# Fitting an antibody to a helical FF domain

A helical surface that mixes aromatic and charged side chains poses a chemical problem: a binder must shield nonpolar groups from water without leaving buried charges unpaired. The target here is the FF domain of the Caenorhabditis elegans WW domain-containing protein ZK1098.1, and the binder is an antibody Fv. All structures and changes in binding are predictions, not measurements.

Target: RDKEKKEEDRKRDIAAFSHVLQSMEQITYKTTWAQAQRILYENPQFAERKDLHFMDKEDALTVFEDHIKQ

Starting design: VH: EVQLVESGGGLVQPGGSLRLSCAASGFTIGRYIMNWVRQAPGKGLEWVGEIDNIDMGGTTHYAESVKGRFTISRDDSKNSLYLQMNSLKTEDTAVYYCARFPVHVPKGVDEDFRSSPWGQGTTVTVSS VL: DIVMTQTPLSLSVTPGQPASISCKSSQSILSWFGFSALNWVLQKPGQSPQRLIYEVSNRDSGVPDRFSGSGSGTDFTLKISRVEAEDVGVYYCMQLGSPSTFGQGTKLEIK

This is the structural model for those sequences.
């Protein structure tokens, strides 16, 4: 159903963003959310990730916070 | 040097099928999101659908008006984009363009990355 | 789907005078990391469309500086400071979500 498909898309976006962050050495446990957003803004590899640009903002923040916890 | 050239348009009866091609030169289409856009006679531009780049898994998205009838595909070895149109309706009569729409352009990227080419268009007429 | 609404749909301008086109989205198109994928596209008579402005306010190469884009969130504007005969055509705003959507177009004519 539509809600199940949205949840599948949401989970896929979460997993994909987590994978992107894991590939970026510049993002460390010291990196703030504002700094991370600026780093991604200037990253050409991320620039075409339309699937991630418009994911839920709270999901993106959660993925980021989980990532910097190690 | 960056060019998109559409082909495959023509006259088709309602219910028929047609396959459009878009040949790219000057850039590698698999690195970018590629789009089909159409324009019915005397009307505005309508986005038809997109195919995501290889890194995004080549996922396709479609306008509701064509979902289930149109399929976008890409052949990286030929650097070409395709639109397979099935179950055509008179409402599908339009000029069809392929185009690249960069979503976000970071500072300092080269002109190829910023480029937003459109093809010249190919005409599809669906009529009895 | 995000609906893009342009006003006016038609605009007749004396050469040398300014023109302004409004584009409003049905919801915010600001990404979570700080950009809006809002483009302005011009289709001159008998030609394919061409991009003028990307990401709200960035002029494409070769676009005269009399064209400027501005706005944020849901409200966007294209301004032409002094309209010239070569500016005739139909202007579309476009947002690049999935699905992407165009405004209805604004036809610019010389009075």
């Amino acid at each position: 159903r539509d809600k199940e498909k949205k949840e599948e898309d949401r989970k896929r976006d979460i997993a994909a963003f987590s994978h992107v962050l894991q590939s970026m050495e510049q993002i460390t446990y010291k990196t703030t959310w504002a700094q991370a957003q600026r780093i991604l803004y200037e990253n050409p590899q991320f620039a075409e990730r339309k699937d991630l640009h418009f994911m839920d903002k709270e999901d993106a923040l959660t993925v980021f916070e989980d990532h910097i916890k190690q | 040097e960056v060019q998109l050239v559409e082909s495959g348009g023509g006259l088709v009866q309602p219910g028929g099928s047609l396959r459009l091609s878009c040949a790219a030169s000057g850039f590698t289409i698999g690195r970018y999101i590629m789009n089909w856009v159409r324009q019915a006679p005397g009307k505005g531009l309508e986005w038809v659908g997109e195919i995501d780049n290889i890194d995004m898994g080549g996922t396709t998205h479609y306008a509701e008006s064509v979902k289930g009838r149109f399929t976008i595909s890409r052949d990286d070895s030929k650097n070409s984009l395709y639109l397979q149109m099935n179950s055509l309706k008179t409402e599908d009569t339009a000029v069809y363009y392929c185009a690249r729409f960069p979503v976000h352009v970071p500072k300092g990227v080269d002109e190829d990355f910023r480029s937003s080419p459109w093809g010249q268009g190919t005409t599809v007429t669906v009529s009895s | 789907d995000i609906v893009m609404t342009q006003t006016p749909l038609s605009l007749s301008v004396t050469p040398g005078q300014p023109a302004s086109i409004s584009c409003k989205s049905s919801q915010s198109i600001l990404s979570w990391f700080g950009f809006s994928a809002l483009n302005w596209v011009l289709q001159k008579p008998g030609q394919s469309p061409q991009r003028l402005i990307y990401e709200v306010s960035n002029r494409d190469s070769g676009v005269p500086d009399r064209f400027s884009g501005s706005g944020s969130g849901t409200d966007f504007t294209l301004k032409i400071s002094r309209v010239e005969a070569e500016d005739v055509g139909v202007y579309y705003c476009m947002q690049l979500g999935s699905p992407s959507t165009f405004g209805q177009g604004t036809k610019l004519e010389i009075k």

Numbering is sequential along each chain, not by an antibody scheme. Each mutant is made from and compared with the reference, the best design so far.

## 1. Heavy-chain Lys107Arg; light-chain Trp32Ser and Leu96Trp

Heavy-chain Lys107 grazes target Glu42, light-chain Trp32 in CDR-L1 nestles among target Phe17, Trp33, Leu40 and Met55, and the light-chain Leu96 backbone hydrogen-bonds to target Lys50. How does swapping all three fare?

The mutant is a poorer predicted binder. Heavy-chain Arg107 gains a salt bridge to target Glu42 and light-chain Trp96 meets target Phe54, but serine vacates most of the hydrophobic pocket, probably outweighing both gains.

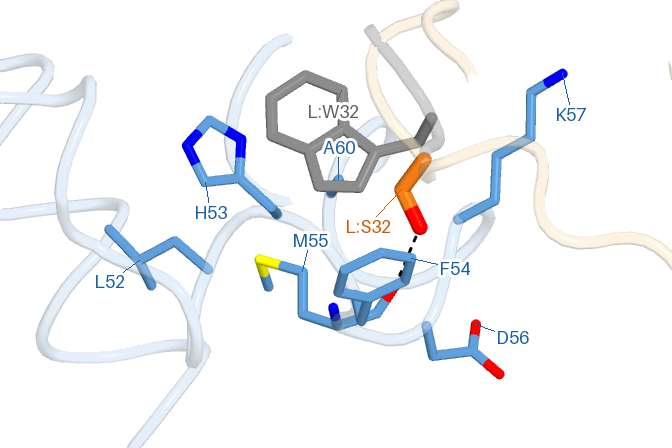
Light-chain Trp32Ser near target His53, Met55 and Lys57, with the old side chain gray, the new one orange and target residues blue. These views use one predicted model apiece and draw its polar contacts as dashes; some don't hold up in repeat predictions, and the text doesn't count them.

## 2. Heavy-chain Asn53Gln; light-chain Phe35Tyr

Heavy-chain Asn53 hardly reaches target Glu48, while light-chain Phe35 rests on target His53. What do a longer amide and an added hydroxyl do?

They are predicted to be tolerated, and the reference stays. Glutamine contacts target Glu48, while tyrosine meets target Tyr41 and hydrogen-bonds to His53. These polar contacts may only repay the cost of displacing water.

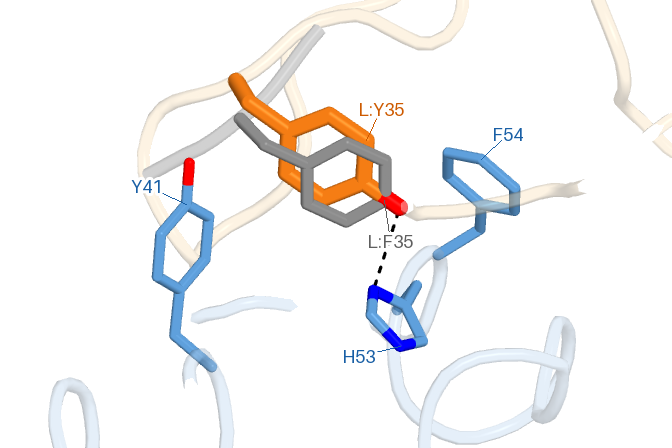
Light-chain Phe35Tyr beside target Tyr41, His53 and Phe54.

## 3. Heavy-chain Glu50His and Met56Ile

In CDR-H2, heavy-chain Glu50 forms a salt bridge with target Lys50, and heavy-chain Met56 lies against target Arg49 and Asp51. Does replacing them matter?

Predicted binding hardly changes, so the reference stands. Histidine still touches target Lys50 and isoleucine retains target Arg49, suggesting that the salt bridge is replaceable.

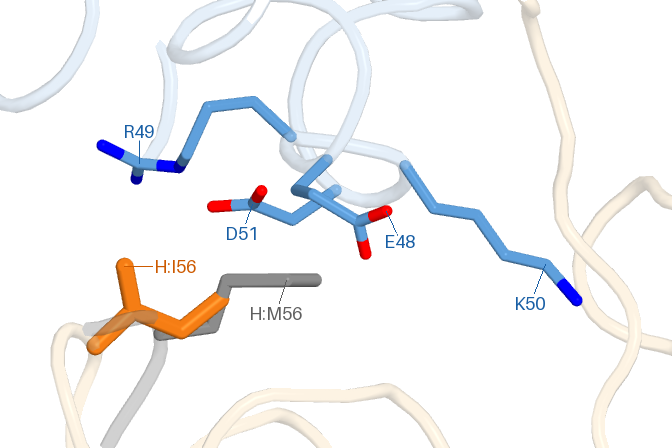
Heavy-chain Met56Ile near target Arg49, Lys50 and Asp51.

## 4. Heavy-chain Tyr32Lys; light-chain Gly34Leu

Heavy-chain Tyr32 skims target Glu48, and light-chain Gly34 skims target Tyr41. What comes of adding charge and bulk?

The pair is computed to be neutral and is not kept. Both new side chains remain at the fringe of the interface, which likely explains the indifference.

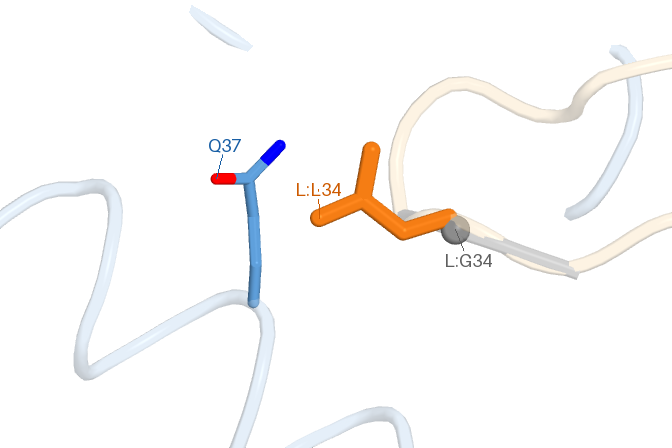
Light-chain Gly34Leu beside target Gln37.

## 5. Heavy-chain Met56Asn; light-chain Trp32Ile and Gly97Ala

Heavy-chain Met56 touches target Arg49 and Asp51, light-chain Trp32 fills the pocket, and the light-chain Gly97 backbone bonds to target Lys50. What is the net effect of these swaps?

The mutant is favored by the calculation and becomes the reference. Asparagine hydrogen-bonds to target Arg49, alanine trades the backbone bond for contact with target Phe54, and isoleucine retains part of the pocket. The first two may offset the smaller pocket residue, but no swap is tested alone.

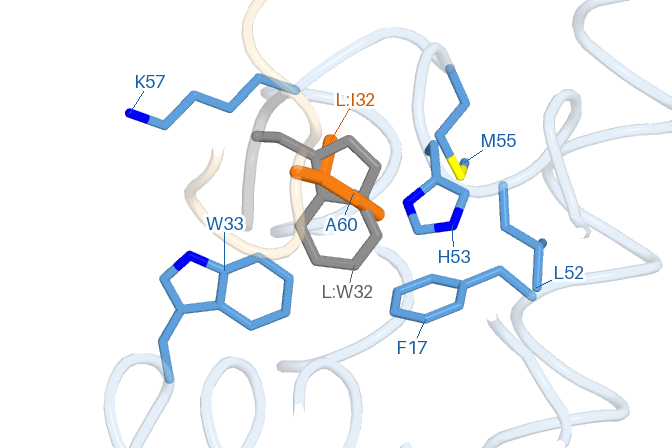
Light-chain Trp32Ile among target Phe17, Trp33, Leu52 and Met55.

## 6. Heavy-chain Asp110Ser; light-chain Ile29Leu and Phe35Tyr

Heavy-chain Asp110 has no lasting target contact, light-chain Ile29 brushes target Phe54, and light-chain Phe35 now lies on target Tyr41 and His53. How does this combination compare?

It is computed to be unfavorable. Tyrosine adds contact with target Phe54 and a bond to His53, while the other swaps add none. Heavy-chain Arg100 loses its salt bridge to target Glu48, but the contacts give no clear explanation.

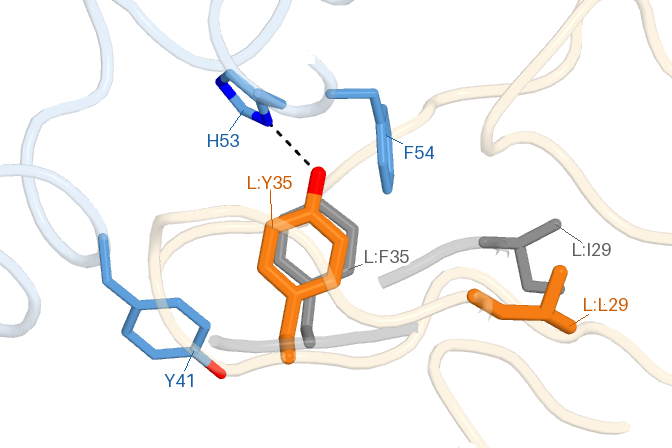
Light-chain Phe35Tyr and Ile29Leu with target Tyr41, His53 and Phe54.

## 7. Light-chain Ile32Trp and Phe35Tyr

Light-chain Ile32 touches pocket residues including target Phe17, Leu52 and Met55, and light-chain Phe35 meets target Tyr41 and His53. What happens when both grow?

The swaps are predicted to be advantageous, and both enter the reference. Tryptophan reaches target Trp33, Leu40 and Phe46 again, while tyrosine bonds to target His53. Given tyrosine's mixed showing earlier, the fuller pocket is the likelier cause.

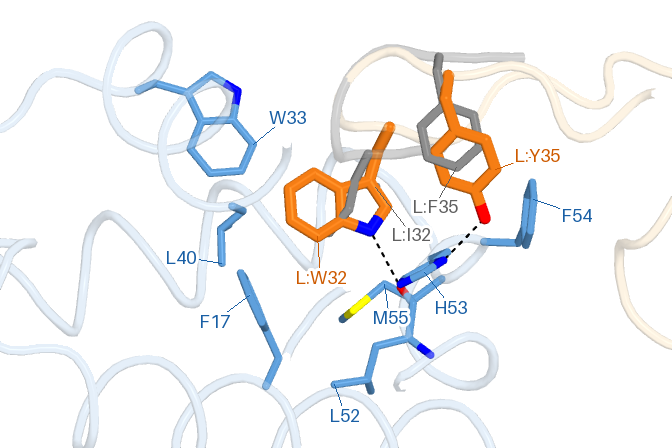
Light-chain Ile32Trp and Phe35Tyr with target Phe17, Trp33, Leu40 and His53.

## 8. Heavy-chain His104Ser and Val109Leu; light-chain Phe33His

In CDR-H3, heavy-chain His104 bonds to the target Tyr41 backbone and heavy-chain Val109 touches target Pro44. Light-chain Phe33 lies against a patch including target Leu40, Tyr41 and Phe46. How do the replacements perform?

The mutant is a far poorer predicted binder. Leucine keeps target Pro44, but serine loses the hydrogen bond and the new histidine loses target Leu40 and Tyr41. Loosening both chains around that tyrosine plausibly explains the drop.

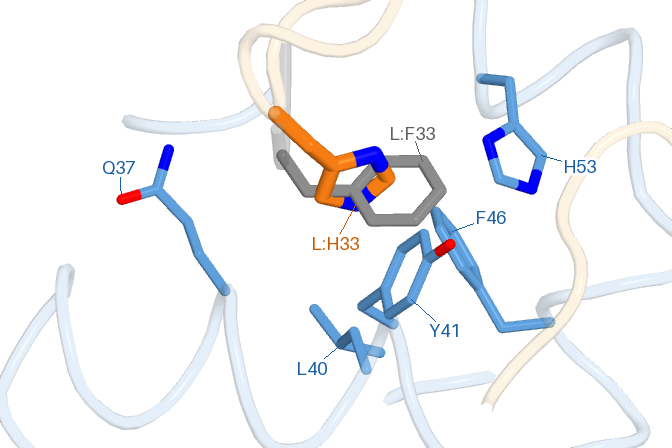
Light-chain Phe33His beside target Leu40, Tyr41 and Phe46.

## 9. Heavy-chain Val103Gln and His104Tyr

Heavy-chain Val103 leans on target Lys50, and heavy-chain His104 on target Tyr41 and Ala47. What do larger side chains bring?

They are disfavored by the calculation, although those contacts persist and glutamine adds target His53. Light-chain Trp32 and Phe33 both lose target Leu40, so the bulk may disturb neighboring packing.

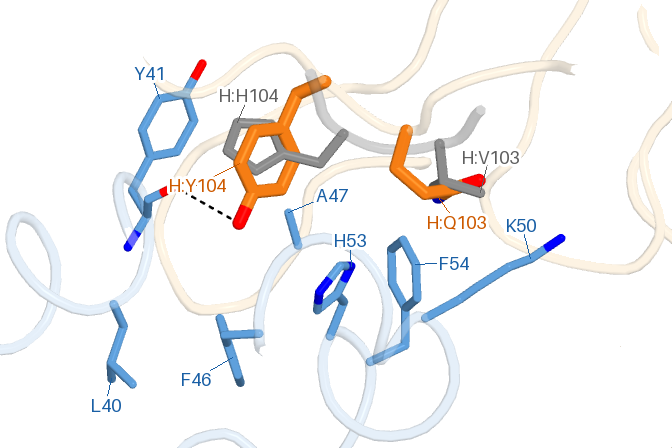
Heavy-chain His104Tyr and Val103Gln near target Tyr41, Ala47, Lys50 and His53.

## 10. Heavy-chain Phe113Lys

Heavy-chain Phe113 covers target Ala47 and Glu48. How does a positive charge fare beside that glutamate?

The swap is predicted to be tolerated, leaving the reference unchanged. Lysine finds no stable partner, which suggests that the ring's contacts contribute little.

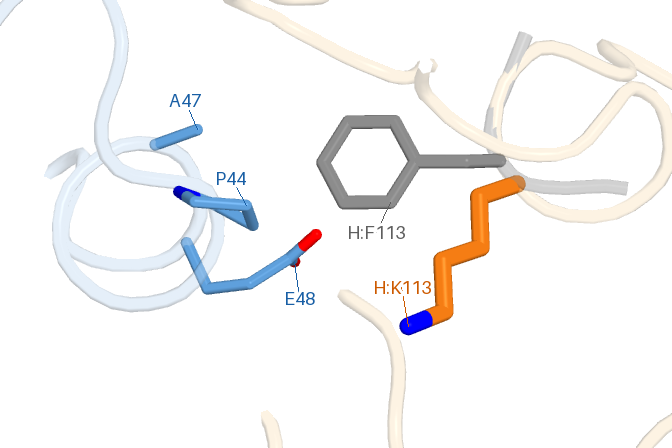
Heavy-chain Phe113Lys near target Pro44, Ala47 and Glu48.

## 11. Heavy-chain Arg31Val, Ile33Glu and Pro106Val

Heavy-chain Arg31 grazes target Glu48, heavy-chain Ile33 touches target Lys50, and heavy-chain Pro106 sits on target Glu42 and Ala47. Which way does this mutant go?

It is computed to be unfavorable, despite a salt bridge from the new glutamate to target Lys50. Heavy-chain Val31 stays peripheral, and heavy-chain Val106 exchanges target Ala47 for Pro44. Desolvating a carboxylate or losing proline's rigidity could be responsible.

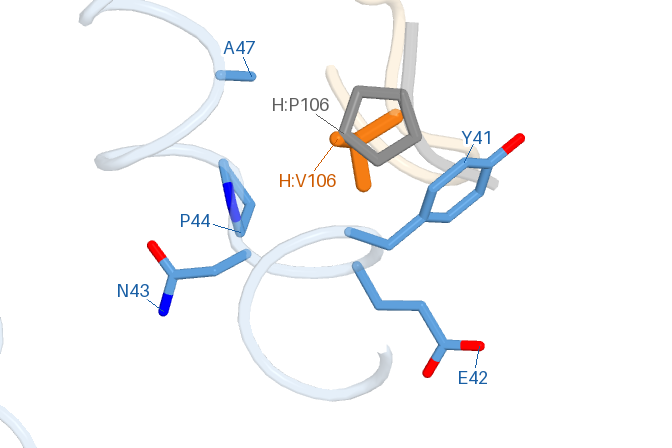
Heavy-chain Pro106Val beside target Glu42, Pro44 and Ala47.

## 12. Heavy-chain Tyr32His and Asn53Ile; light-chain Trp32Gln

Heavy-chain Tyr32 and Asn53 scarcely meet target Glu48, whereas light-chain Trp32 occupies the pocket. What follows from changing them together?

The swaps are predicted to be damaging. Histidine stays marginal and isoleucine contacts target Glu48. Glutamine preserves hydrogen bonds to the backbone of target Leu52 and His53 but loses most pocket packing, the probable cost.

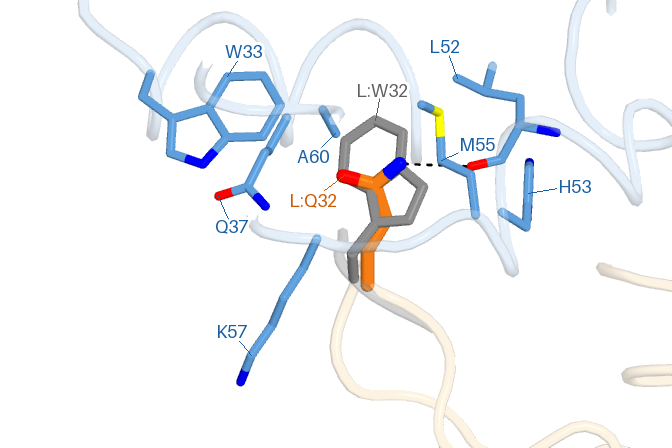
Light-chain Trp32Gln among target Trp33, Leu52, His53 and Met55.

## 13. Light-chain Phe33Lys and Gly34Met

Light-chain Phe33 contacts target Leu40, Tyr41 and Phe46, while light-chain Gly34 just brushes that tyrosine. How do lysine and methionine compare?

The calculation strongly disfavors them. Methionine gains target Gln37 and Tyr41, but lysine abandons the nonpolar patch and sits near target Lys57. Lost packing and charge repulsion probably combine.

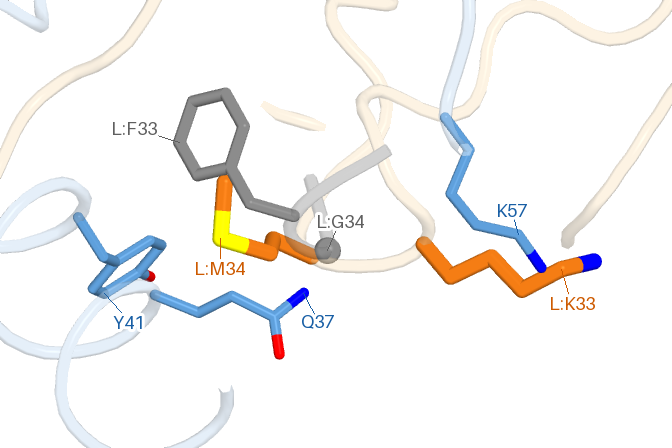
Light-chain Phe33Lys and Gly34Met near target Gln37, Tyr41 and Lys57, with the old binder overlaid on the new pose.

## 14. Light-chain Ser100Tyr

In CDR-L3, light-chain Ser100 now makes only glancing contact with target Lys50. What does tyrosine change?

The mutant is a slightly better predicted binder and becomes the reference. Tyrosine lies against target Lys50 and hydrogen-bonds to it, as suits a ring tipped with a hydroxyl. Light-chain Leu96 loses its backbone bond to that lysine, perhaps limiting the gain.

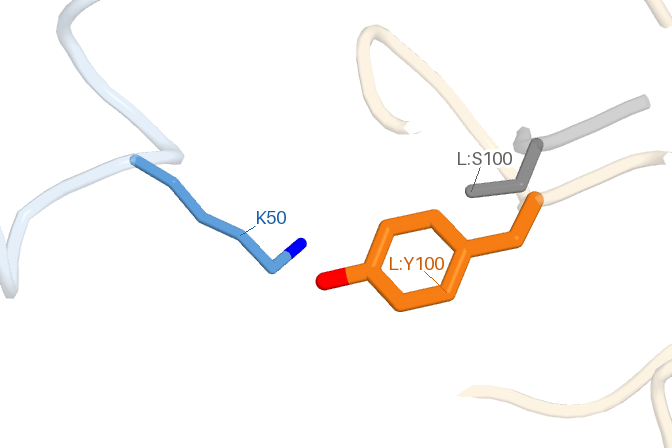
Light-chain Ser100Tyr beside target Lys50.

## 15. Heavy-chain Glu50Trp and Phe113His; light-chain Trp32Phe

Heavy-chain Glu50 pairs with target Lys50, heavy-chain Phe113 touches target Pro44, Ala47 and Glu48, and light-chain Trp32 holds the pocket. How do different rings fare at these positions?

They are predicted to be severely damaging. Phenylalanine keeps most pocket contacts but cannot bond to the target Leu52 backbone, and neither heavy-chain replacement engages the target steadily. Since both heavy-chain positions tolerate other swaps, the missing bond or the bulk of heavy-chain Trp50 may be to blame.

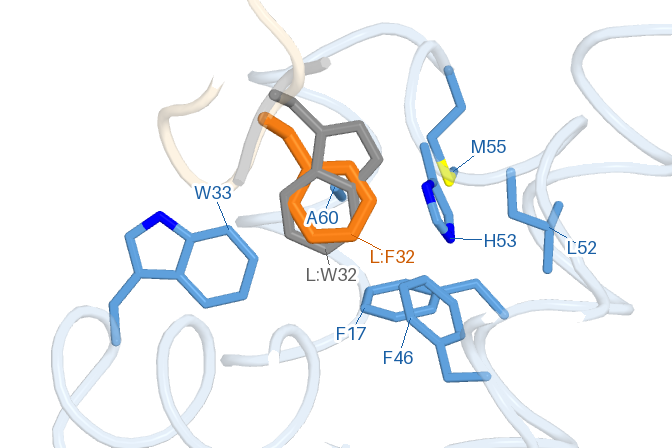
Light-chain Trp32Phe among target Phe17, Trp33, Phe46 and Leu52.

## 16. Heavy-chain Arg31Asp and Tyr32Phe; light-chain Ile29Leu

Heavy-chain Arg31 and Tyr32 skirt target Glu48, and light-chain Ile29 skirts target Phe54. Do a charge reversal and two conservative swaps register?

Computed binding is about the same, and the reference stays. None of the new residues makes substantial contact, so even the reversed charge probably goes largely unfelt.

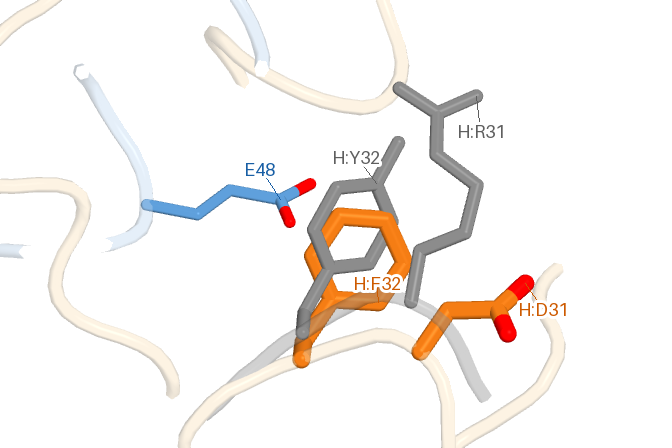
Heavy-chain Arg31Asp and Tyr32Phe near target Glu48.

## 17. Light-chain Ile29Leu and Trp32Leu

Light-chain Ile29 grazes target Phe54, while light-chain Trp32 reaches target Phe17, Trp33 and Phe46. What does leucine at both positions do?

The mutant is a poorer predicted binder. Light-chain Leu29 remains peripheral, while light-chain Leu32 keeps target His53, Met55 and Lys57 but misses those three rings. An underfilled pocket is the likely reason.

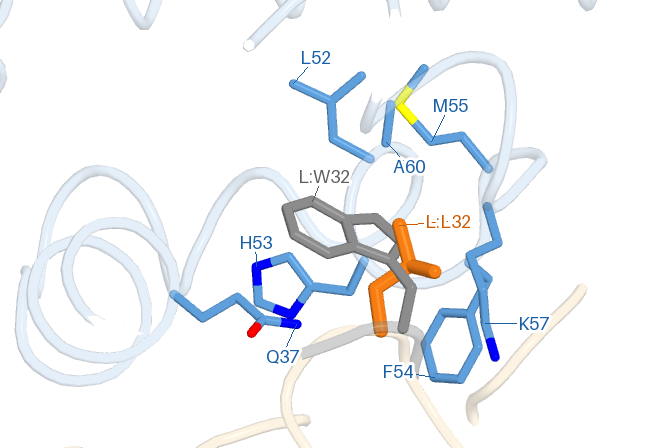
Light-chain Trp32Leu near target His53, Met55 and Lys57.

## 18. Heavy-chain Val109Ala; light-chain Trp32Ile

Heavy-chain Val109 rests on target Pro44, and light-chain Trp32 spans the pocket. How does isoleucine fare with this different companion swap?

The pair is computed to be highly unfavorable. Alanine loses target Pro44, and isoleucine misses target Phe17 and Leu52, which it reaches in mutant 5. Both losses may count, and that earlier gain probably comes from the accompanying swaps.

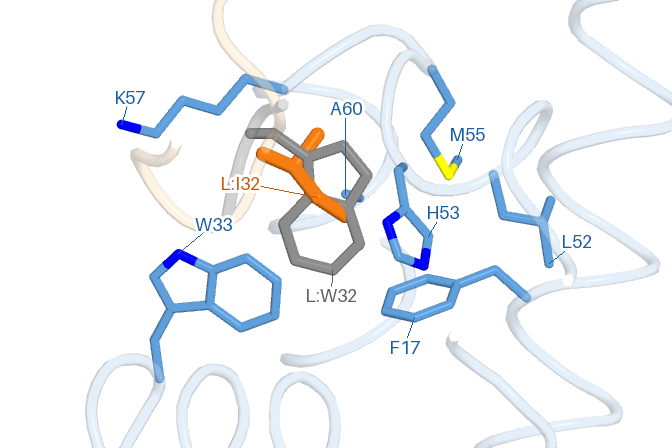
Light-chain Trp32Ile with target Phe17, Trp33, Met55 and Ala60.

## What this target wants

Mutant 14 is the best overall, a far better predicted binder than the start, with a confidently modelled interface. It carries heavy-chain Met56Asn and light-chain Phe35Tyr, Gly97Ala and Ser100Tyr.

Final design: VH: EVQLVESGGGLVQPGGSLRLSCAASGFTIGRYIMNWVRQAPGKGLEWVGEIDNIDNGGTTHYAESVKGRFTISRDDSKNSLYLQMNSLKTEDTAVYYCARFPVHVPKGVDEDFRSSPWGQGTTVTVSS VL: DIVMTQTPLSLSVTPGQPASISCKSSQSILSWFGYSALNWVLQKPGQSPQRLIYEVSNRDSGVPDRFSGSGSGTDFTLKISRVEAEDVGVYYCMQLASPYTFGQGTKLEIK

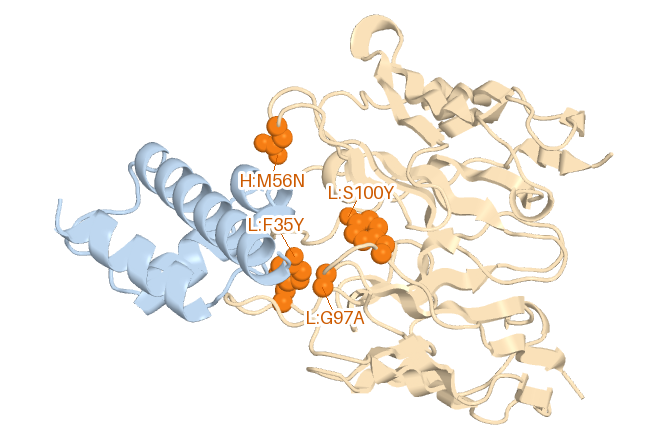
The final complex, with the target pale blue, the binder pale orange and side chains that differ from the start as orange spheres.

The predictions favor an aromatic CDR-L1. Light-chain Trp32 fills the hydrophobic pocket while bonding to the target Leu52 backbone, and light-chain Phe33 covers target Tyr41 and Phe46. Light-chain Tyr35 fits beside target His53, though its own benefit is unproven.

Around this core, the calculation slightly favors light-chain Tyr100 against target Lys50. Polar heavy-chain Asn56 and small, nonpolar light-chain Ala97 are supported only in combination, as is keeping the hydrogen-bonding heavy-chain His104 and compact heavy-chain Pro106 and Val109. Heavy-chain positions 31, 32 and 113 appear more permissive.

The predictions argue against smaller or more polar residues at light-chain positions 32 and 33, positive charge near target Lys57, and extra bulk at heavy-chain positions 103 and 104. They favor preserving the aromatic packing over adding salt bridges around it.